# Designing a minibinder for an Arabidopsis germin-like protein

The target is the cupin type-1 domain of germin-like protein subfamily 2 member 1 from Arabidopsis thaliana.

Target sequence: QGLAKPGLTNNTFGALVTGANVMTIPGLNTLGVSLSRIDYAPGGLNPPHTHPRATEVVFVLEGTLDVGFLTTANKLISQSLKKGDVFAFPKGLVHFQKNNGDVPASVIAAFNSQLPGTQSLGATLFGSTPPVPDNILAQAFQTSPGTVK

Starting binder sequence: DIIEVELNPTGPIEEGALYARIKNVEEYDFTERDIVNIILAVFGLVDLYERYGVPSGSKFRILLDMSKEEIDVYFVDEDGNETFLFRIEQ

Predicted structure:
Amino acid sequence: QGLAKPGLTNNTFGALVTGANVMTIPGLNTLGVSLSRIDYAPGGLNPPHTHPRATEVVFVLEGTLDVGFLTTANKLISQSLKKGDVFAFPKGLVHFQKNNGDVPASVIAAFNSQLPGTQSLGATLFGSTPPVPDNILAQAFQTSPGTVK
Amino acid sequence: DIIEVELNPTGPIEEGALYARIKNVEEYDFTERDIVNIILAVFGLVDLYERYGVPSGSKFRILLDMSKEEIDVYFVDEDGNETFLFRIEQ
């Protein structure tokens, strides 16, 4: 039951990941590529996260999606995507997707690894077990310890 | 039935994205295989970027020939000259 929740944590942000192999393509798993479908409600967000072991490519199936990633020089590279658009999120970089439109959006998300890994910045920093100490987060974000909760 | 996809690199591959937009996208009924092959072509370009870099202002063209089940990828220089890079066959 708890093991089925990785896609469901995106539900509080209006993004639902439907598992790998949504598209049945023979031999795909042996090529080291994995696929999933992601659906975004209007206003939906896949919050800032990384895939440590893979580059991610998205193909927009429906709707519009605003996406971006952060470079090691702290530049934001972003784009508004529509149906048929393709965008690559470089391996290991922090990135996000948001549906700023008023209709649902969906993508096929592909990874060039069967084990891309996912590390959500918010959940990791503020929801880890054991927790990151409040004084570290408060200093890092230049706010009071009560605010980082 | 040839689908042309133009890719526009945004910088060095480790810090830049490959962004592609399909011309006349509403004229096509993409199969799951077509989508996967486009994605594989983009991963091929990611690999090339990581190995060699890409000059500023470069473009790429992916030609999906739906009748031949082939995808050809070309580099396009600023003068419009095309150089074949690789092909994906189904």
């Amino acid at each position: 039951q708890g093991l089925a929740k990785p896609g469901l944590t995106n539900n509080t942000f209006g993004a639902l990941v439907t598992g790998a192999n949504v598209m049945t393509i023979p031999g795909l798993n042996t090529l080291g590529v994995s696929l999933s479908r992601i659906d975004y409600a209007p206003g939906g967000l896949n919050p800032p996260h990384t895939h440590p072991r893979a580059t991610e490519v998205v193909f927009v199936l429906e709707g519009t999606l605003d996406v971006g990633f952060l470079t090691t020089a702290n530049k934001l590279i972003s784009q508004s995507l529509k149906k048929g658009d393709v965008f690559a999120f470089p391996k290991g970089l922090v990135h996000f997707q948001k549906n700023n439109g008023d209709v649902p959006a969906s993508v096929i998300a592909a990874f060039n690894s069967q084990l891309p890994g996912t590390q959500s910045l918010g959940a990791t920093l503020f929801g880890s077990t054991p927790p990151v100490p409040d004084n570290i987060l408060a200093q890092a974000f230049q706010t009071s310890p009560g605010t980082v909760k | 039935d040839i689908i042309e996809v133009e890719l526009n690199p945004t910088g060095p591959i480790e810090e830049g994205a490959l962004y592609a937009r399909i011309k006349n996208v509403e004229e096509y009924d993409f199969t799951e295989r077509d989508i996967v092959n486009i994605i594989l072509a983009v991963f091929g370009l990611v690999d090339l970027y990581e190995r060699y870099g890409v000059p500023s202002g470069s473009k790429f063209r992916i030609l999906l020939d739906m009748s031949k089940e082939e995808i050809d990828v070309y580099f396009v220089d600023e003068d419009g000259n095309e150089t074949f890079l690789f092909r994906i066959e189904q």

All structures and binding outcomes described here come from a prediction model, and none has been measured.

## Strand 2 and its surroundings

What does L18F, in the binder's second strand, do to the starting design?

The modelled interaction stays about the same. Binder L18 makes a backbone hydrogen bond with target A88, and phenylalanine keeps it while also packing against A88. Elsewhere, binder E15 loses its contacts with target T71 and T72. The larger side chain brings no net gain and is not kept.

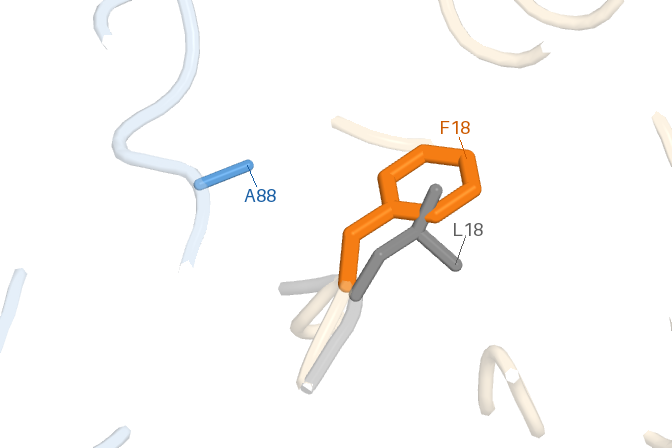
L18F beside target A88, with the old side chain in gray, the new one in orange and the target in blue. In every panel, a dashed line is a polar contact in that particular model; the text counts only contacts that most of the models share.

How does a smaller side chain, L18V, fare at the same position?

By the model, binding is about as likely as before, so leucine stays. The backbone bond to target A88 survives again. Since larger and smaller side chains both pass, this position probably contributes mainly through its backbone.

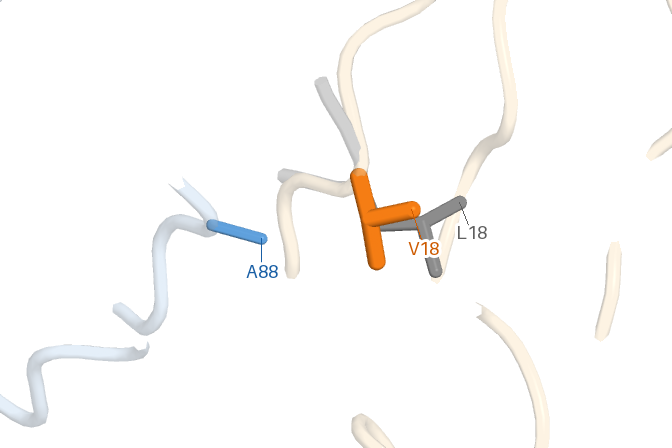
L18V shown with target A88.

What happens with V25P, in the binder loop after the strand?

The prediction hardly moves, and valine is retained. Both side chains only graze target K83 and G84. Proline restricts the backbone, but at this stage the loop seems to neither profit nor suffer from that.

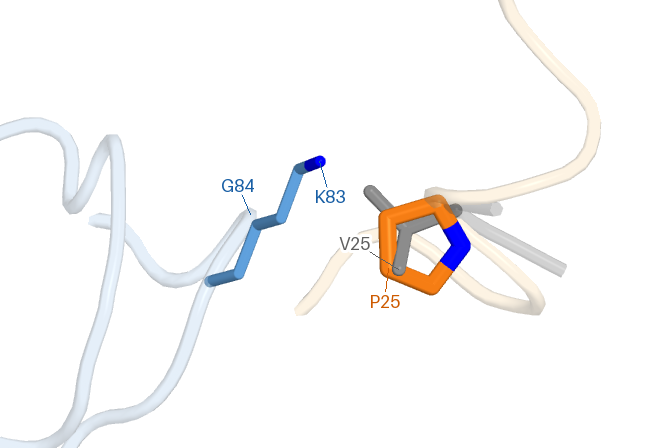
V25P near target K83 and G84.

Does I39L, in the binder's first helix, make a difference?

It leaves the modelled interaction essentially unchanged and is set aside. Isoleucine rests against target V57 and A110, while leucine also reaches F59 and I108. Binder E15 and A17 lose contacts, however, which may offset the wider hydrophobic reach.

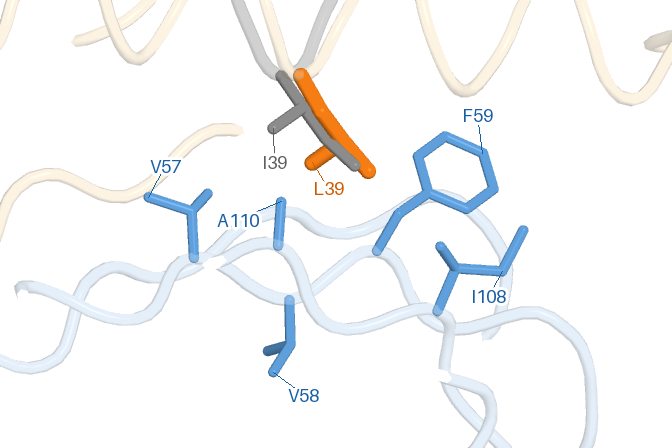
I39L among target V57, V58, F59, I108 and A110.

What follows from E15L, which removes a charge from the binder loop before the strand?

The design is no more or less likely to bind, by the model, and the starting sequence stands. Leucine still lies against target T71 but gives up glutamate's hydrogen bond to T72. That bond appears to be worth little.

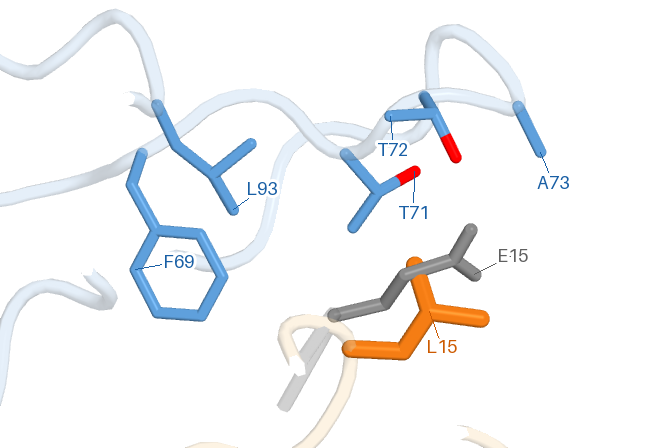
E15L with target F69, T71, T72, A73 and L93.

And what of A17E, which adds a charge to the same loop?

The modelled interaction gets slightly stronger. Where alanine touches target F69, glutamate lies against I77 and F87 and forms a hydrogen bond with Q79. A longer side chain with a polar tip plausibly suits this mixed surface, though contacts shift elsewhere too. The design carrying A17E becomes the best design so far.

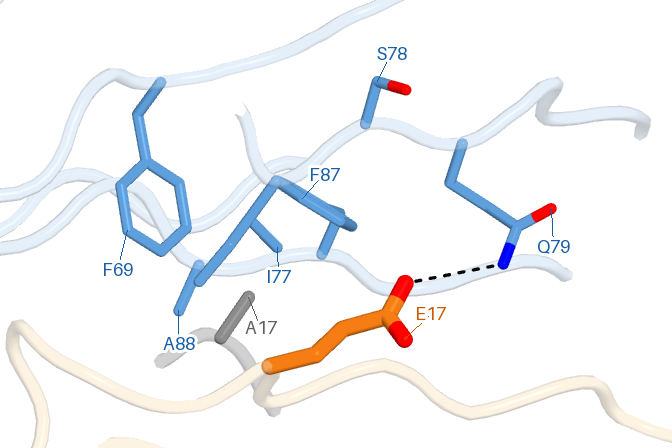
A17E with nearby target residues, including F69, I77, Q79 and F87.

## The helix face, the strand and the flanking loops

How does an aromatic ring in the binder's helix, I35Y, affect the design?

Binding becomes less likely, by the model, and the mutation is dropped. Isoleucine sits against target F59 and I108, and tyrosine keeps these partners and adds L61. Meanwhile binder R21 loses its hydrogen bond to the backbone of target S80. The bulky ring may shift how the binder sits, at a cost that its extra contact does not repay.

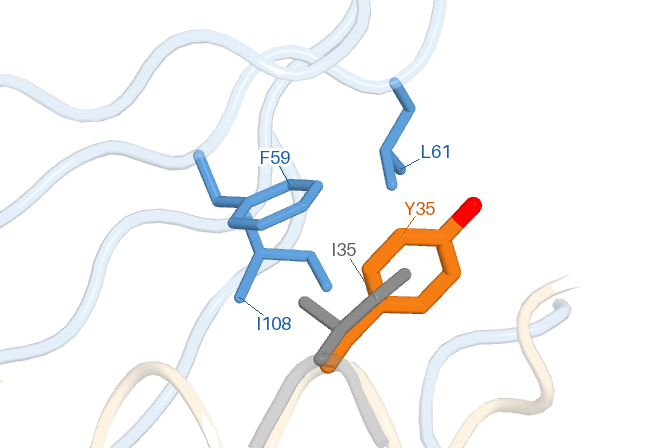
I35Y beside target F59, L61 and I108.

R21K preserves a positive charge on the binder's strand. What is its effect?

The modelled interaction gets weaker, so arginine stays. Arginine forms a salt bridge with target D85, hydrogen-bonds to the backbone of S80, and packs against K82 and D85. Lysine loses all of this yet remains near the like charge of target K82. The site seems to need arginine's broad, hydrogen-bonding guanidinium group as well as its charge.

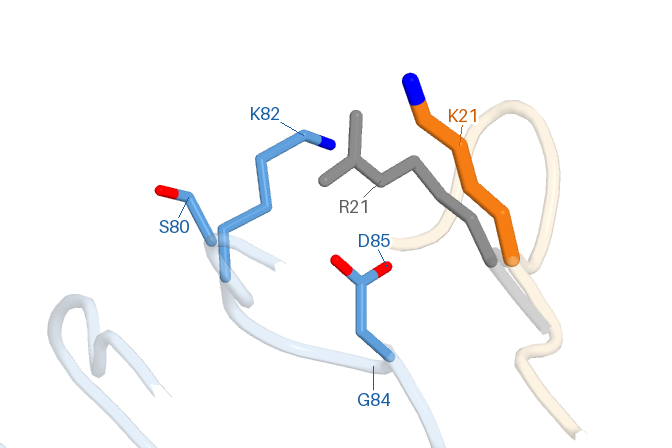
R21K with target S80, K82, G84 and D85.

What does Y19L, also on the binder's strand, change?

Predicted binding is about level with the best design so far, and the mutation is not adopted. Leucine retains tyrosine's packing with target Q79, D85 and F87, but loses L81 and the hydrogen bond to D85. Binder E15 gains hydrogen bonds to target T71 and T72, so the losses may be either minor or compensated.

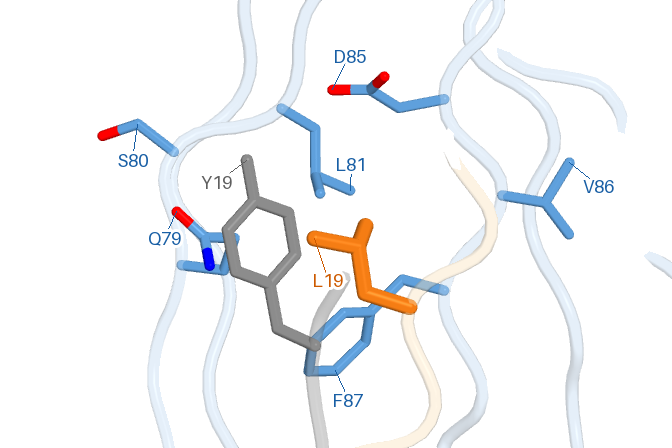
Y19L facing target residues that include Q79, L81, D85 and F87.

Back in the loop after the strand, how does V25T fare?

This design is less likely to bind, by the model, and is discarded. In the best design so far, binder V25 now leans on target K83, whereas threonine only brushes K83 and G84. The bond from binder R21 to target S80 also disappears. Those losses may explain the result, since proline was tolerated when position 25 had little contact to lose.

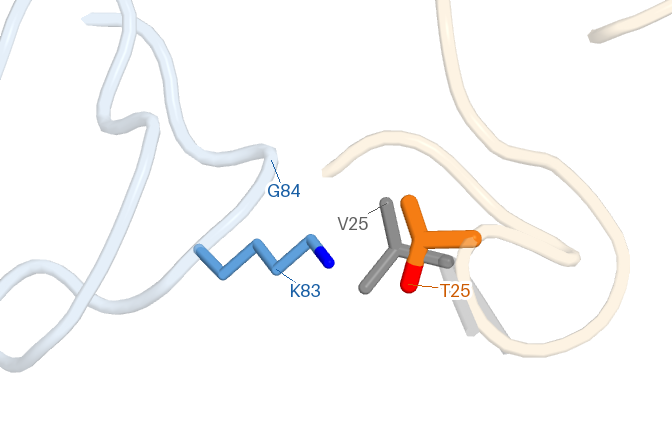
V25T next to target K83 and G84.

What happens when A20K puts a long, charged side chain on the binder's strand?

The modelled interaction gets far weaker, and alanine stays. The backbone hydrogen bond with target V86 persists, but binder E17 loses target Q79 and F87, and binder L18 no longer packs against target A88. Lysine gains no contact of its own. It is probably hard to accommodate here and unsettles its neighbours.

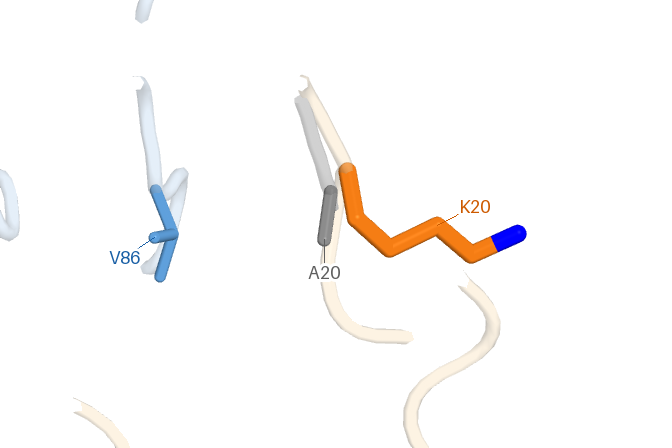
A20K shown with target V86.

Does E14S, in the binder loop before the strand, alter the prediction?

Binding remains about as likely, by the model, and the mutation is not carried forward. Glutamate and serine both make only glancing contact with target F69, T71, P90 and L93, so there appears to be little at stake.

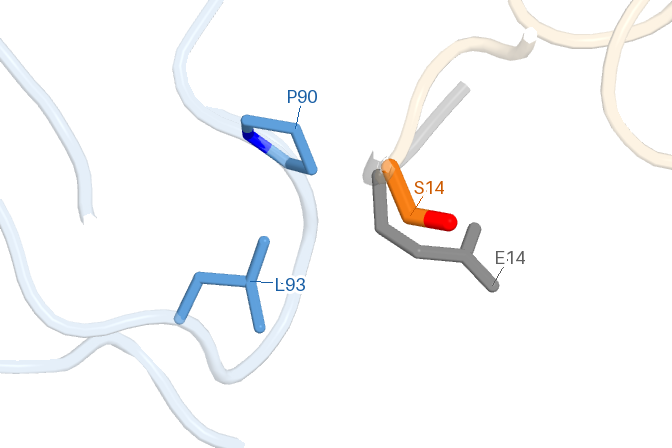
E14S near target P90 and L93.

## Helix 1 and the middle of strand 2

What comes of V36T, a polar replacement of similar size in the binder's helix?

The modelled interaction holds roughly steady, and valine remains. Valine touches target I25, while threonine touches L28 instead. The position seems able to trade one hydrophobic neighbour for another without much consequence.

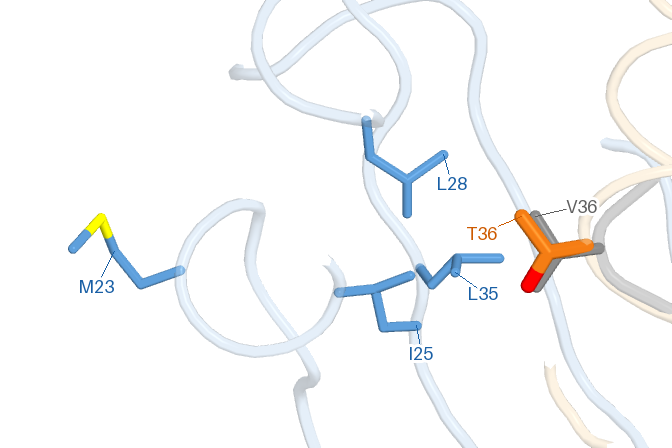
V36T among target M23, I25, L28 and L35.

How does I39L behave now that the binder carries A17E?

This time it makes binding less likely, by the model, and is rejected. Isoleucine here contacts target A110, and leucine adds V57, while binder V25 comes away from target K83. The local contacts do not explain the decline. A mutation that is neutral in one background need not be neutral in another.

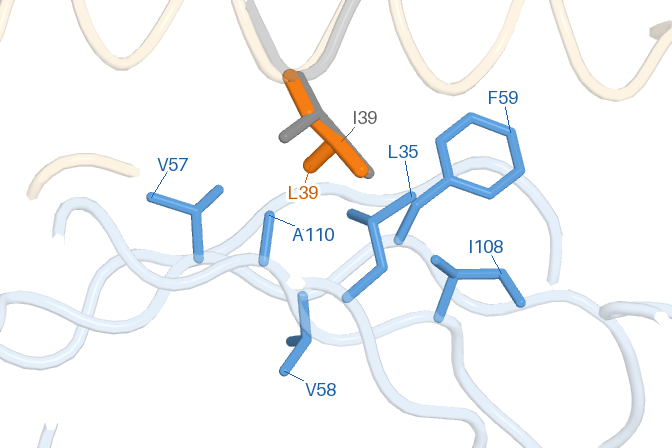
I39L with target L35, V57, V58, F59, I108 and A110.

What does Y19F achieve by removing a hydroxyl from the binder's strand?

The modelled interaction gets stronger, and Y19F joins A17E in the best design so far. Phenylalanine keeps the packing with target Q79, L81, D85 and F87, giving up only the hydrogen bond to D85. A hydroxyl at an interface must shed water, and this bond may not repay that cost. Leucine also lacked the hydroxyl but missed L81, which could be why it only broke even.

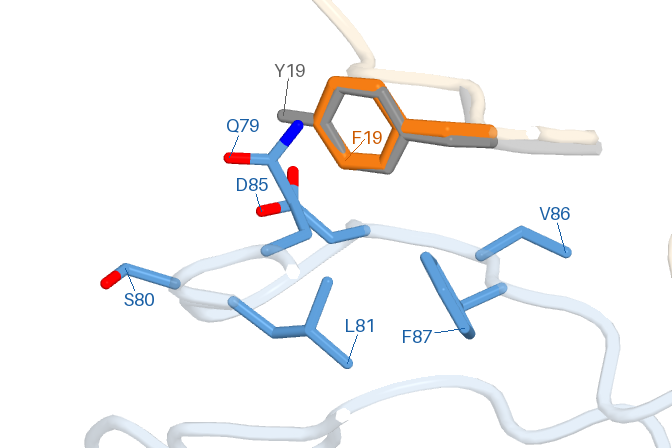
Y19F facing target residues that include Q79, L81, D85 and F87.

What happens when I39Q brings an amide to the binder's helix?

By the model, the design is more likely to bind, and I39Q is kept. Isoleucine in this background lies against target F59, I108 and A110. Glutamine packs with V57 and A110 and hydrogen-bonds to the backbone of V57 and I108, while binder F30 picks up target F59. Even hydrophobic residues have polar backbone groups, and glutamine probably benefits from engaging them as neither isoleucine nor leucine can.

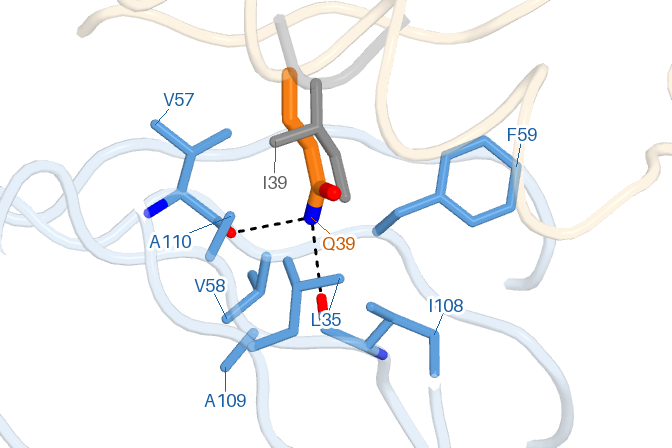
I39Q among target residues that include V57, F59, I108 and A110.

## The loops and the start of helix 1

How does I13W, in the binder loop before the strand, turn out?

It strengthens the modelled interaction and is added to the best design so far. Isoleucine scarcely reaches target P90, whereas tryptophan lies against T55, A88 and P90. Binder E14 also settles against target P90 and L93, although binder E17 leaves target I77. The broad ring seems to cover surface that the smaller side chain left unused.

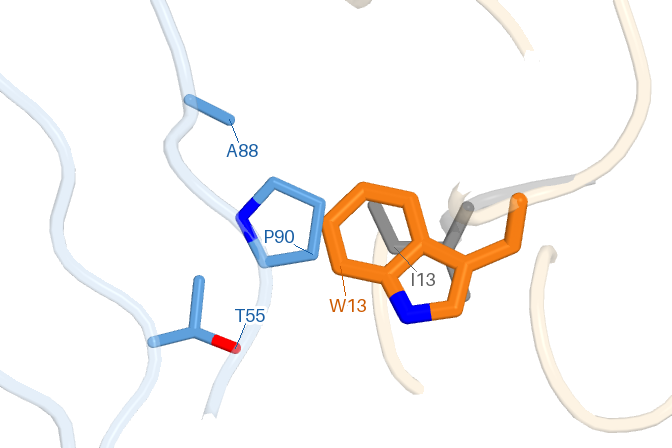
I13W beside target T55, A88 and P90.

What is the effect of E32L, near the start of the binder's helix?

Binding is less likely, by the model, so glutamate stays. Glutamate touches target Q1, while leucine finds hydrophobic partners in M23, I25 and I108. That looks attractive locally, but binder W13 loses target T55, A88 and P90. The distant loss may outweigh the nearby gain.

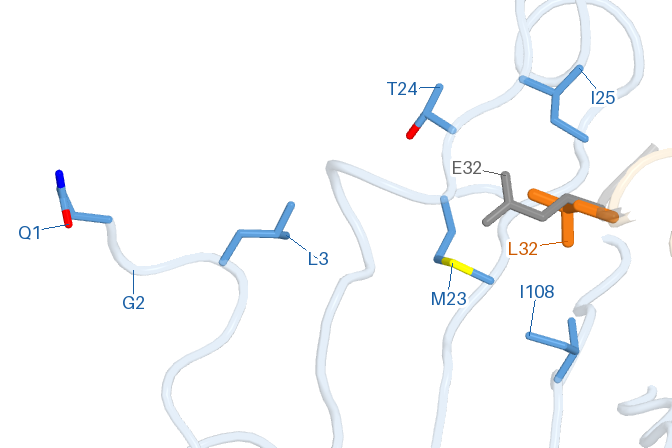
E32L with target residues that include Q1, M23, I25 and I108.

What does I22S do just beyond the binder's strand?

The modelled interaction becomes far weaker, and the mutation is rejected. Serine keeps the backbone bond to target G84 and adds a further hydrogen bond there, but loses isoleucine's packing against target F59. Binder W13 again loses its contacts. Isoleucine probably serves as a hydrophobic anchor that an added polar bond cannot replace.

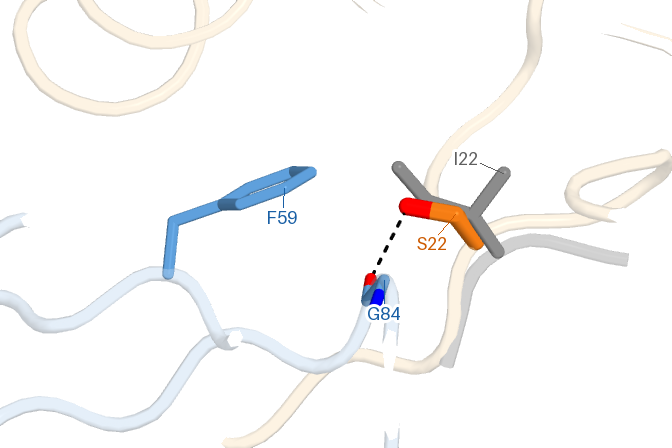
I22S next to target F59 and G84.

## The whole interface

The best design overall carries I13W, A17E, Y19F and I39Q. By the model it is far more likely to bind than the starting design, and its interface is predicted with confidence.

Final binder sequence: DIIEVELNPTGPWEEGELFARIKNVEEYDFTERDIVNIQLAVFGLVDLYERYGVPSGSKFRILLDMSKEEIDVYFVDEDGNETFLFRIEQ

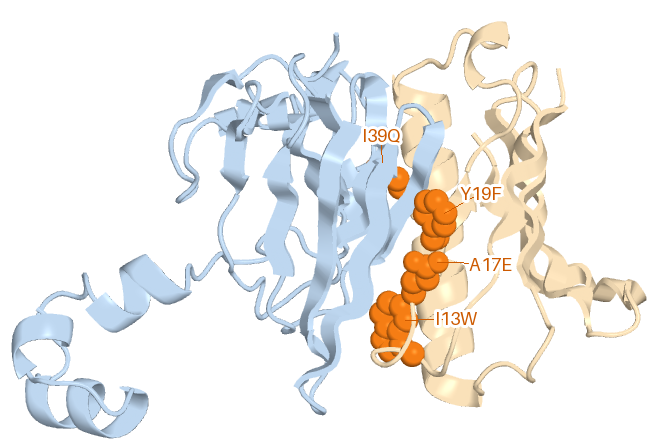
The final complex, with the target in pale blue, the binder in pale orange and the side chains that differ from the start as orange spheres.

The predictions favor a binder whose backbone at positions 18, 20 and 22 pairs with target A88, V86 and G84. Along this stretch of the binder, position 18 accepts several hydrophobic side chains, 19 does best with phenylalanine, and 20 prefers small alanine to lysine. Position 21 favors arginine, which engages target D85 and S80, and 22 favors a hydrophobic side chain against target F59.

In the binder's loops, the model prefers a large aromatic at 13 beside target P90, valine over threonine at 25 and, slightly, glutamate at 17 reaching target Q79. In the helix it favors isoleucine over tyrosine at 35, and glutamine at 39 to bond with the target's backbone. Binder F43 packs broadly around target V57 and A110, and binder E26 forms a salt bridge with target K83, though no trial tests either.

The predictions argue against lysine at binder positions 20 or 21, serine at 22, and leucine at 32 or 39. More generally, they disfavor new local contacts that come at the expense of established ones elsewhere in the interface.